# Side-chain changes in a nanobody against a YbjN domain-containing protein

The target is a YbjN domain-containing protein from an unclassified Streptomyces.

Target sequence: MATFSDTWRQLLHDYAREKDYRYQVSGDTRLLQFSVDNPGRDSVTLLVADIGEMVHFSMTDSGFIPKDKVPLAVAAVNQYNQEHLLPKAYVYENDSGQSDLHGGWTLPGVLEVTPAQFSEIMDWALSVCLELFDWLHEHYGL

Starting nanobody, numbered sequentially along the chain: DVQLQASGGGSVQAGGSLRLSCVASQNVDKFVAMGWYRQVPGSQRERVALIMPVSTKYAGSVEGRFTISRDNAKNSIYLQMNNLKPEDSAVYYCRAMGSDGYWGQGTQVTVSS

All structures and binding effects described here are computed predictions, not measurements.

1. The F31Y mutant, altered in CDR1, ranks far worse than its parent, the starting nanobody. Binder F31 only grazes target Y21, and with tyrosine in its place the nanobody cannot be positioned reliably. The added hydroxyl may need room or a polar partner that the site lacks, but so light a contact does not explain so large a loss.

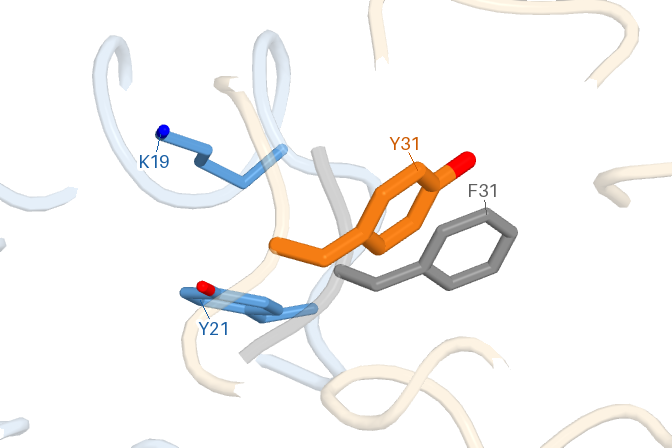
The F31Y edit beside target K19 and Y21, with the old side chain in gray, the new one in orange and target residues in blue. Here and below, any dashes link polar atoms that lie close in one sampled model; the text goes by what most predictions agree on, which may be fewer bonds.

2. With S55E in CDR2, the mutant comes out behind in the prediction. The parent's serine hydrogen-bonds to E131 on a target helix, whereas the glutamate version has no well-defined binding mode. A likely reason is that the edit exchanges a hydrogen-bond donor for a negative charge next to an acidic side chain.

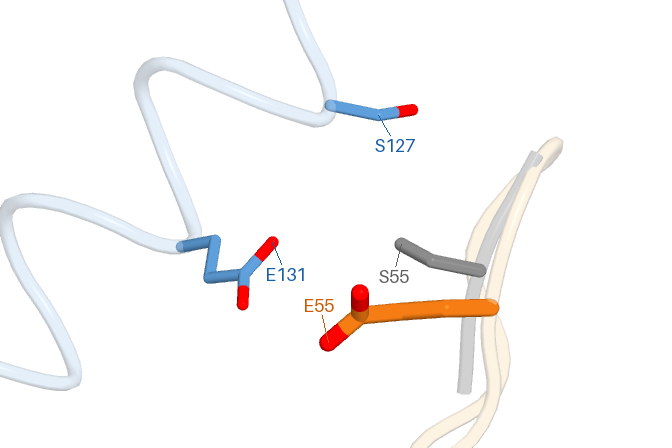
Binder edit S55E, shown with target S127 and E131.

3. D29S, in CDR1, leaves the ranking about where it was. Aspartate and serine both hydrogen-bond to target K19 through the binder's backbone, so this contact appears not to need the carboxylate. The parent keeps D29.

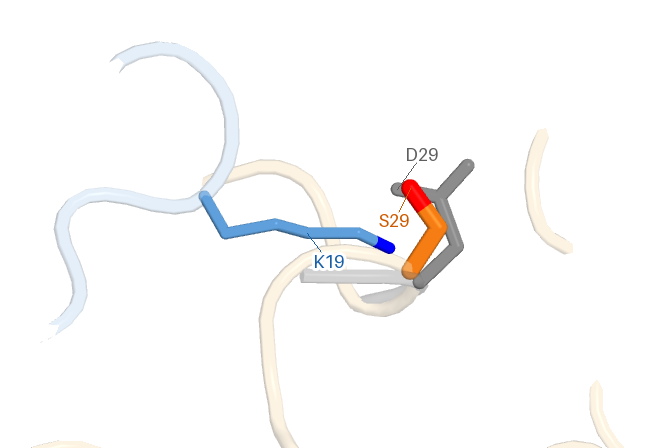
The D29S edit next to target K19.

4. The CDR3 edit G98L ranks worse than the parent. Binder G98 forms a backbone-to-backbone hydrogen bond with S35 in a target strand, and the leucine mutant yields no trustworthy model of the complex. Pairing of this kind brings two chains close together. Leucine may crowd that approach, or it may disfavor a loop shape that glycine adopts easily.

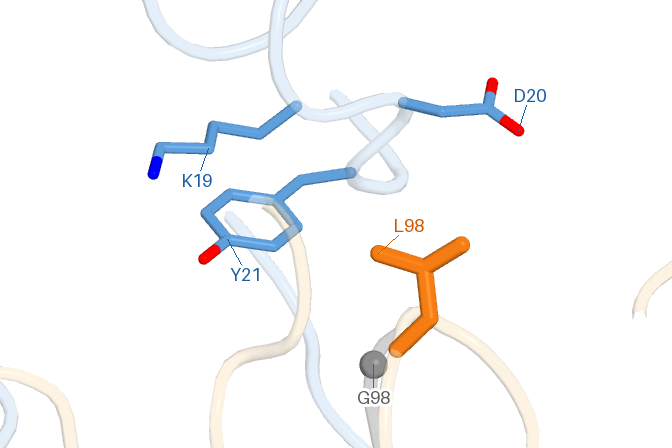
G98L in the binder, with target K19, D20 and Y21.

5. G101S, also in CDR3, comes out roughly level with the parent and is not kept. Either residue makes only glancing contact with target S35. Nearby, binder S99 loses its hydrogen bond to the backbone of target D20, which suggests that this particular bond can be given up at little predicted cost.

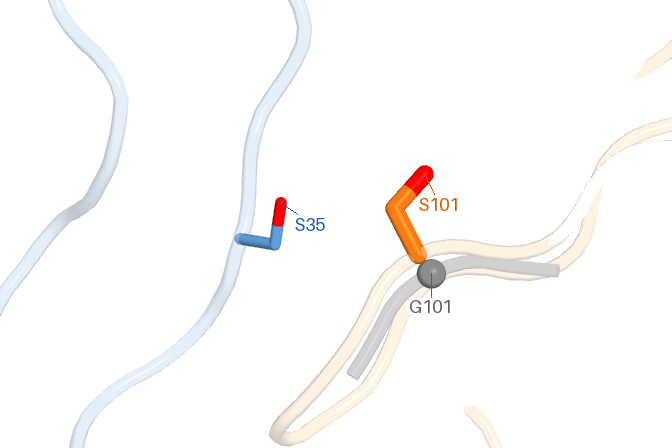
The G101S edit alongside target S35.

6. The D29N mutant ranks about the same as the parent. Asparagine resembles aspartate in size but has no charge, and the binder's backbone hydrogen bond to target K19 persists. As with serine, a compact neutral side chain seems to serve equally well. The starting nanobody remains the parent.

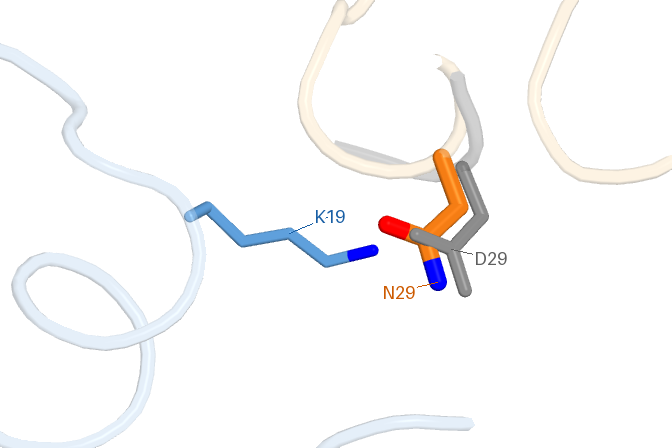
Binder edit D29N, drawn with target K19.

7. V32G puts the mutant far behind in the prediction. In the parent, this CDR1 valine rests against target F34 and L126, nonpolar residues from a strand and a helix respectively. Once the side chain is removed, the nanobody's placement becomes uncertain. The valine probably acts as a hydrophobic anchor, although glycine could also make the loop too flexible.

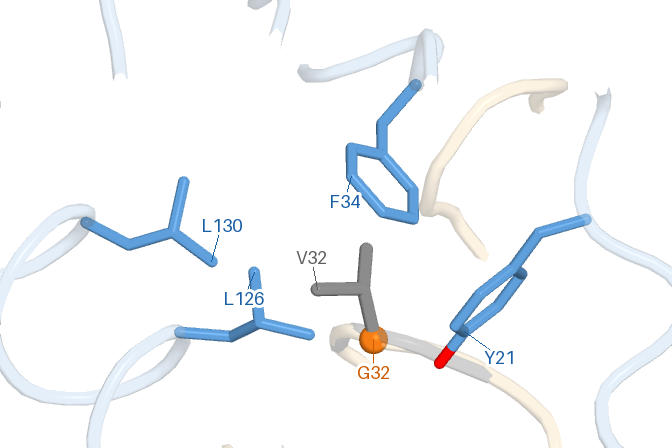
V32G laid onto the parent's pose, with target Y21, F34, L126 and L130.

8. Reversing a CDR1 charge with K30D gives a mutant that ranks far worse. Binder K30 lies against target K19, hydrogen-bonds to the backbone of target E18 and uses its own backbone to bond to target Y21. No dependable complex emerges with aspartate. Its short acidic side chain presumably supplies neither lysine's reach nor its hydrogen-bond donor, and it may be repelled by target E18.

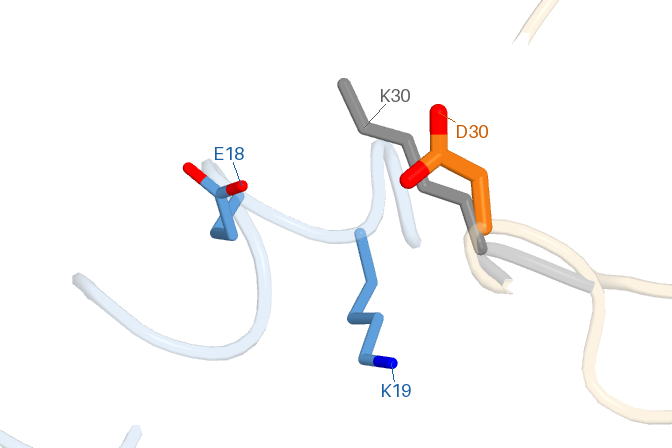
K30D superimposed on the parent's pose, with target E18 and K19.

9. K57V, in CDR2, ranks better and becomes the new parent. The lysine lies against target D134 and forms salt bridges with D134 and E138. Valine gives up those bridges but still touches D134, while binder V54 gains a contact with target D123. Exposed salt bridges often contribute little because water competes for the charges, and the smaller residue may let CDR2 settle more closely along the helix.

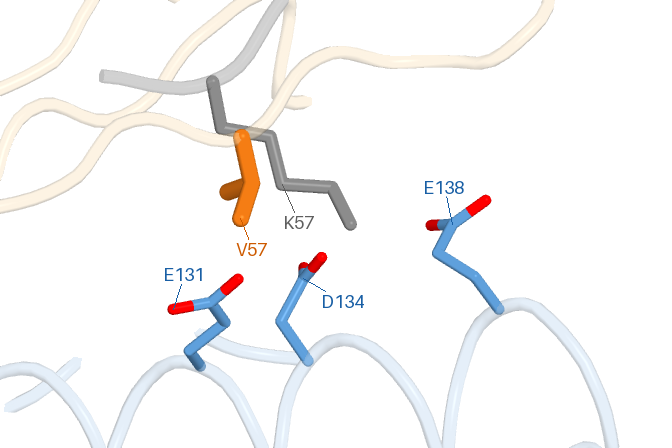
The K57V edit with target E131, D134 and E138.

10. Made on the K57V parent, V54L comes out far behind. Binder V54 fits against target D123 and W124, and its backbone hydrogen-bonds to target S127. Leucine is also nonpolar, yet the prediction no longer settles on a convincing arrangement. Shape is the likely issue: a longer side chain that branches farther from the backbone could push the loop away from the helix.

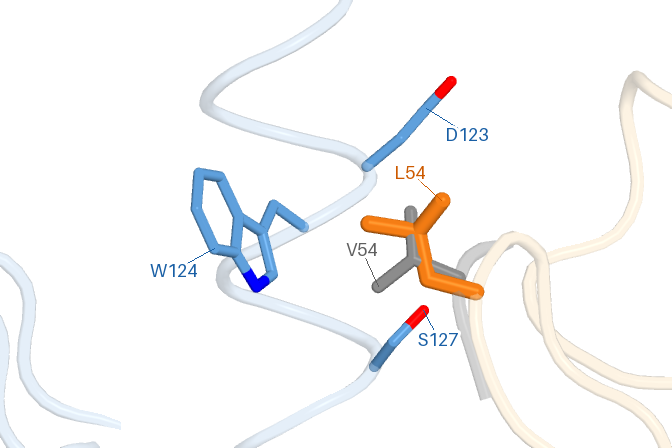
Binder edit V54L beside target D123, W124 and S127.

11. The S55K mutant comes out ahead in the prediction. The parent's serine touches and hydrogen-bonds to target E131, whereas lysine forms a salt bridge with E131 and lies along both it and target S127. Binder framework residue R47 also gains a contact with target E138. Taken with the loss from glutamate at the same position, this suggests a preference for positive charge opposite E131. The parent now carries S55K/K57V.

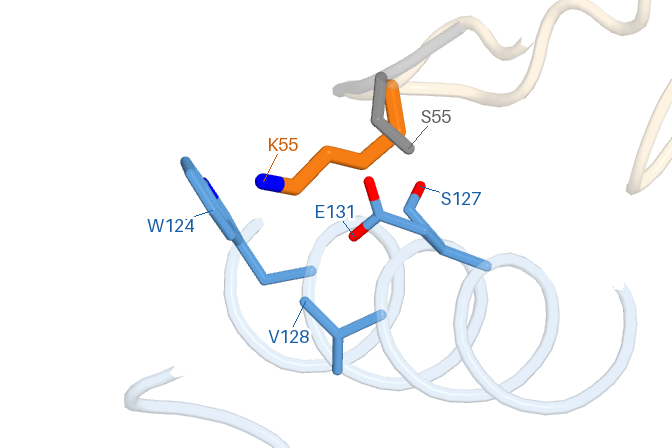
S55K shown with target W124, S127, V128 and E131.

12. With D100L in CDR3, the ranking is far worse. The parent's aspartate forms a salt bridge with R22 in a target loop. Leucine cannot pair with that charge, and the mutant has no reliable bound orientation. The lost bridge is a plausible cause, though a nonpolar group in polar surroundings might add its own penalty.

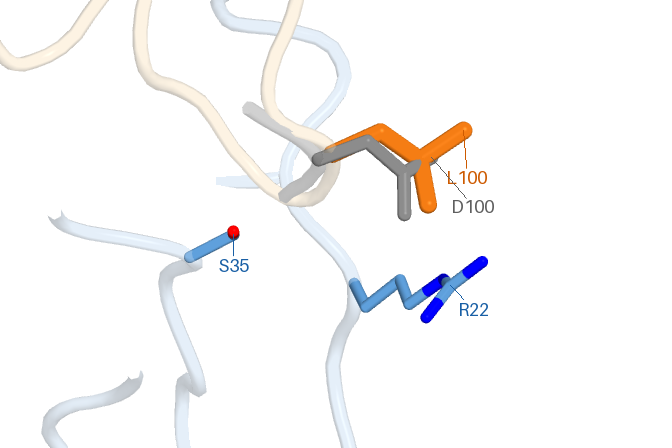
The D100L edit with target R22 and S35.

13. S99N, at the neighboring CDR3 position, ranks better and is carried forward with S55K/K57V. Like serine, asparagine hydrogen-bonds to the backbone of target D20 and R22, sits against target Y21 and R22, and bonds to R22 through its own backbone. The longer amide might meet these partners with better geometry, but the unchanged contacts do not account for the gain.

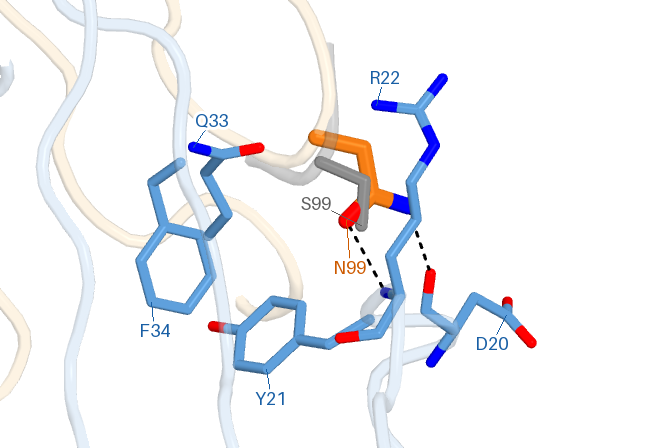
Binder edit S99N among target D20, Y21, R22, Q33 and F34.

14. D29Y falls far behind the parent in the prediction. Tyrosine leans against target K19, but the backbone hydrogen bond to that residue disappears. Serine and asparagine both preserve the bond and the ranking without a negative charge, so the likelier problem here is a bulky ring shifting the CDR1 backbone.

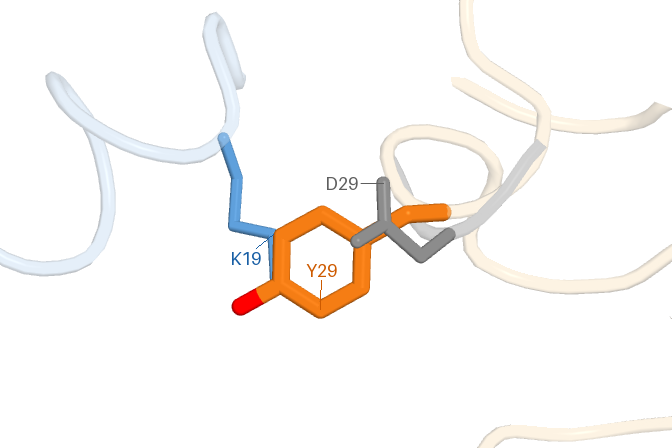
The D29Y edit beside target K19.

15. The D100S mutant ranks far worse, and the parent stands. Serine cannot reproduce the aspartate's salt bridge with target R22, and the modeled complex becomes unreliable. Since a small polar residue and the larger, nonpolar leucine both bring large losses, the carboxylate itself is probably what this position needs.

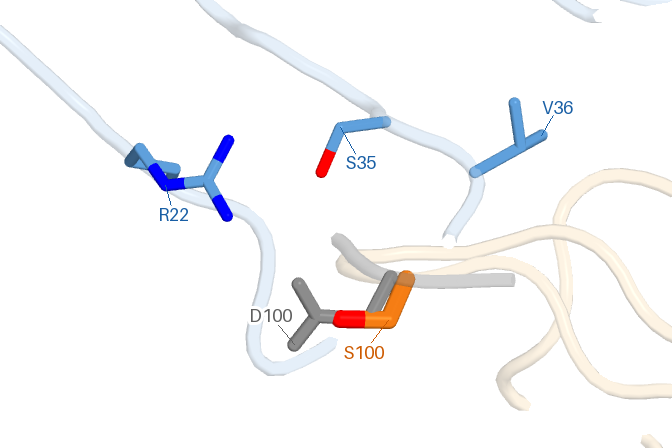
D100S in the binder, with target R22, S35 and V36.

The best design overall is S55K/K57V/S99N, which ranks far better than the starting nanobody and has a confidently predicted interface.

Final sequence: DVQLQASGGGSVQAGGSLRLSCVASQNVDKFVAMGWYRQVPGSQRERVALIMPVKTVYAGSVEGRFTISRDNAKNSIYLQMNNLKPEDSAVYYCRAMGNDGYWGQGTQVTVSS

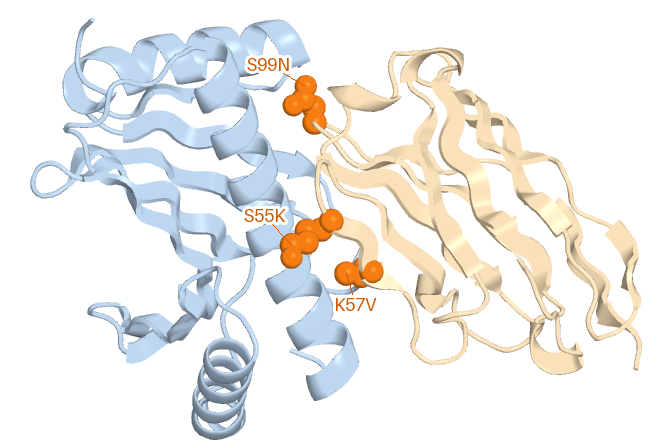
The whole final complex, with the target in pale blue, the binder in pale orange and the S55K/K57V/S99N side chains as orange spheres.

Along the target's acidic helical face, from D123 to E138, the predictions favor a closely fitting CDR2 with selectively placed charge. Binder position 55 does best with lysine opposite target E131, and glutamate is disfavored there. Position 54 prefers compact valine to leucine. At position 57, valine outranks a lysine that makes salt bridges, so an acidic surface does not reward every positive charge. Binder R47, L50, M52 and P53 also meet this face in the model, but they are untested by edits.

In CDR1, the predictions favor a hydrophobic V32 against target F34, L126 and L130, the long basic K30 beside target K19, and phenylalanine over tyrosine at binder position 31. Position 29 accepts aspartate, serine or asparagine, all small polar residues that preserve its backbone hydrogen bond.

In CDR3, they favor G98 for backbone pairing with target S35, N99 against the target loop from D20 to R22, and an acidic D100 opposite target R22. Binder R95 and framework W103 engage target D37, and binder M97 touches target V36, though these too are untested. The changes to avoid, as predicted, are added bulk at binder positions 29, 31, 54 and 98, removal of the side chain at 32, an acidic residue at 30 or 55, and loss of the negative charge at 100.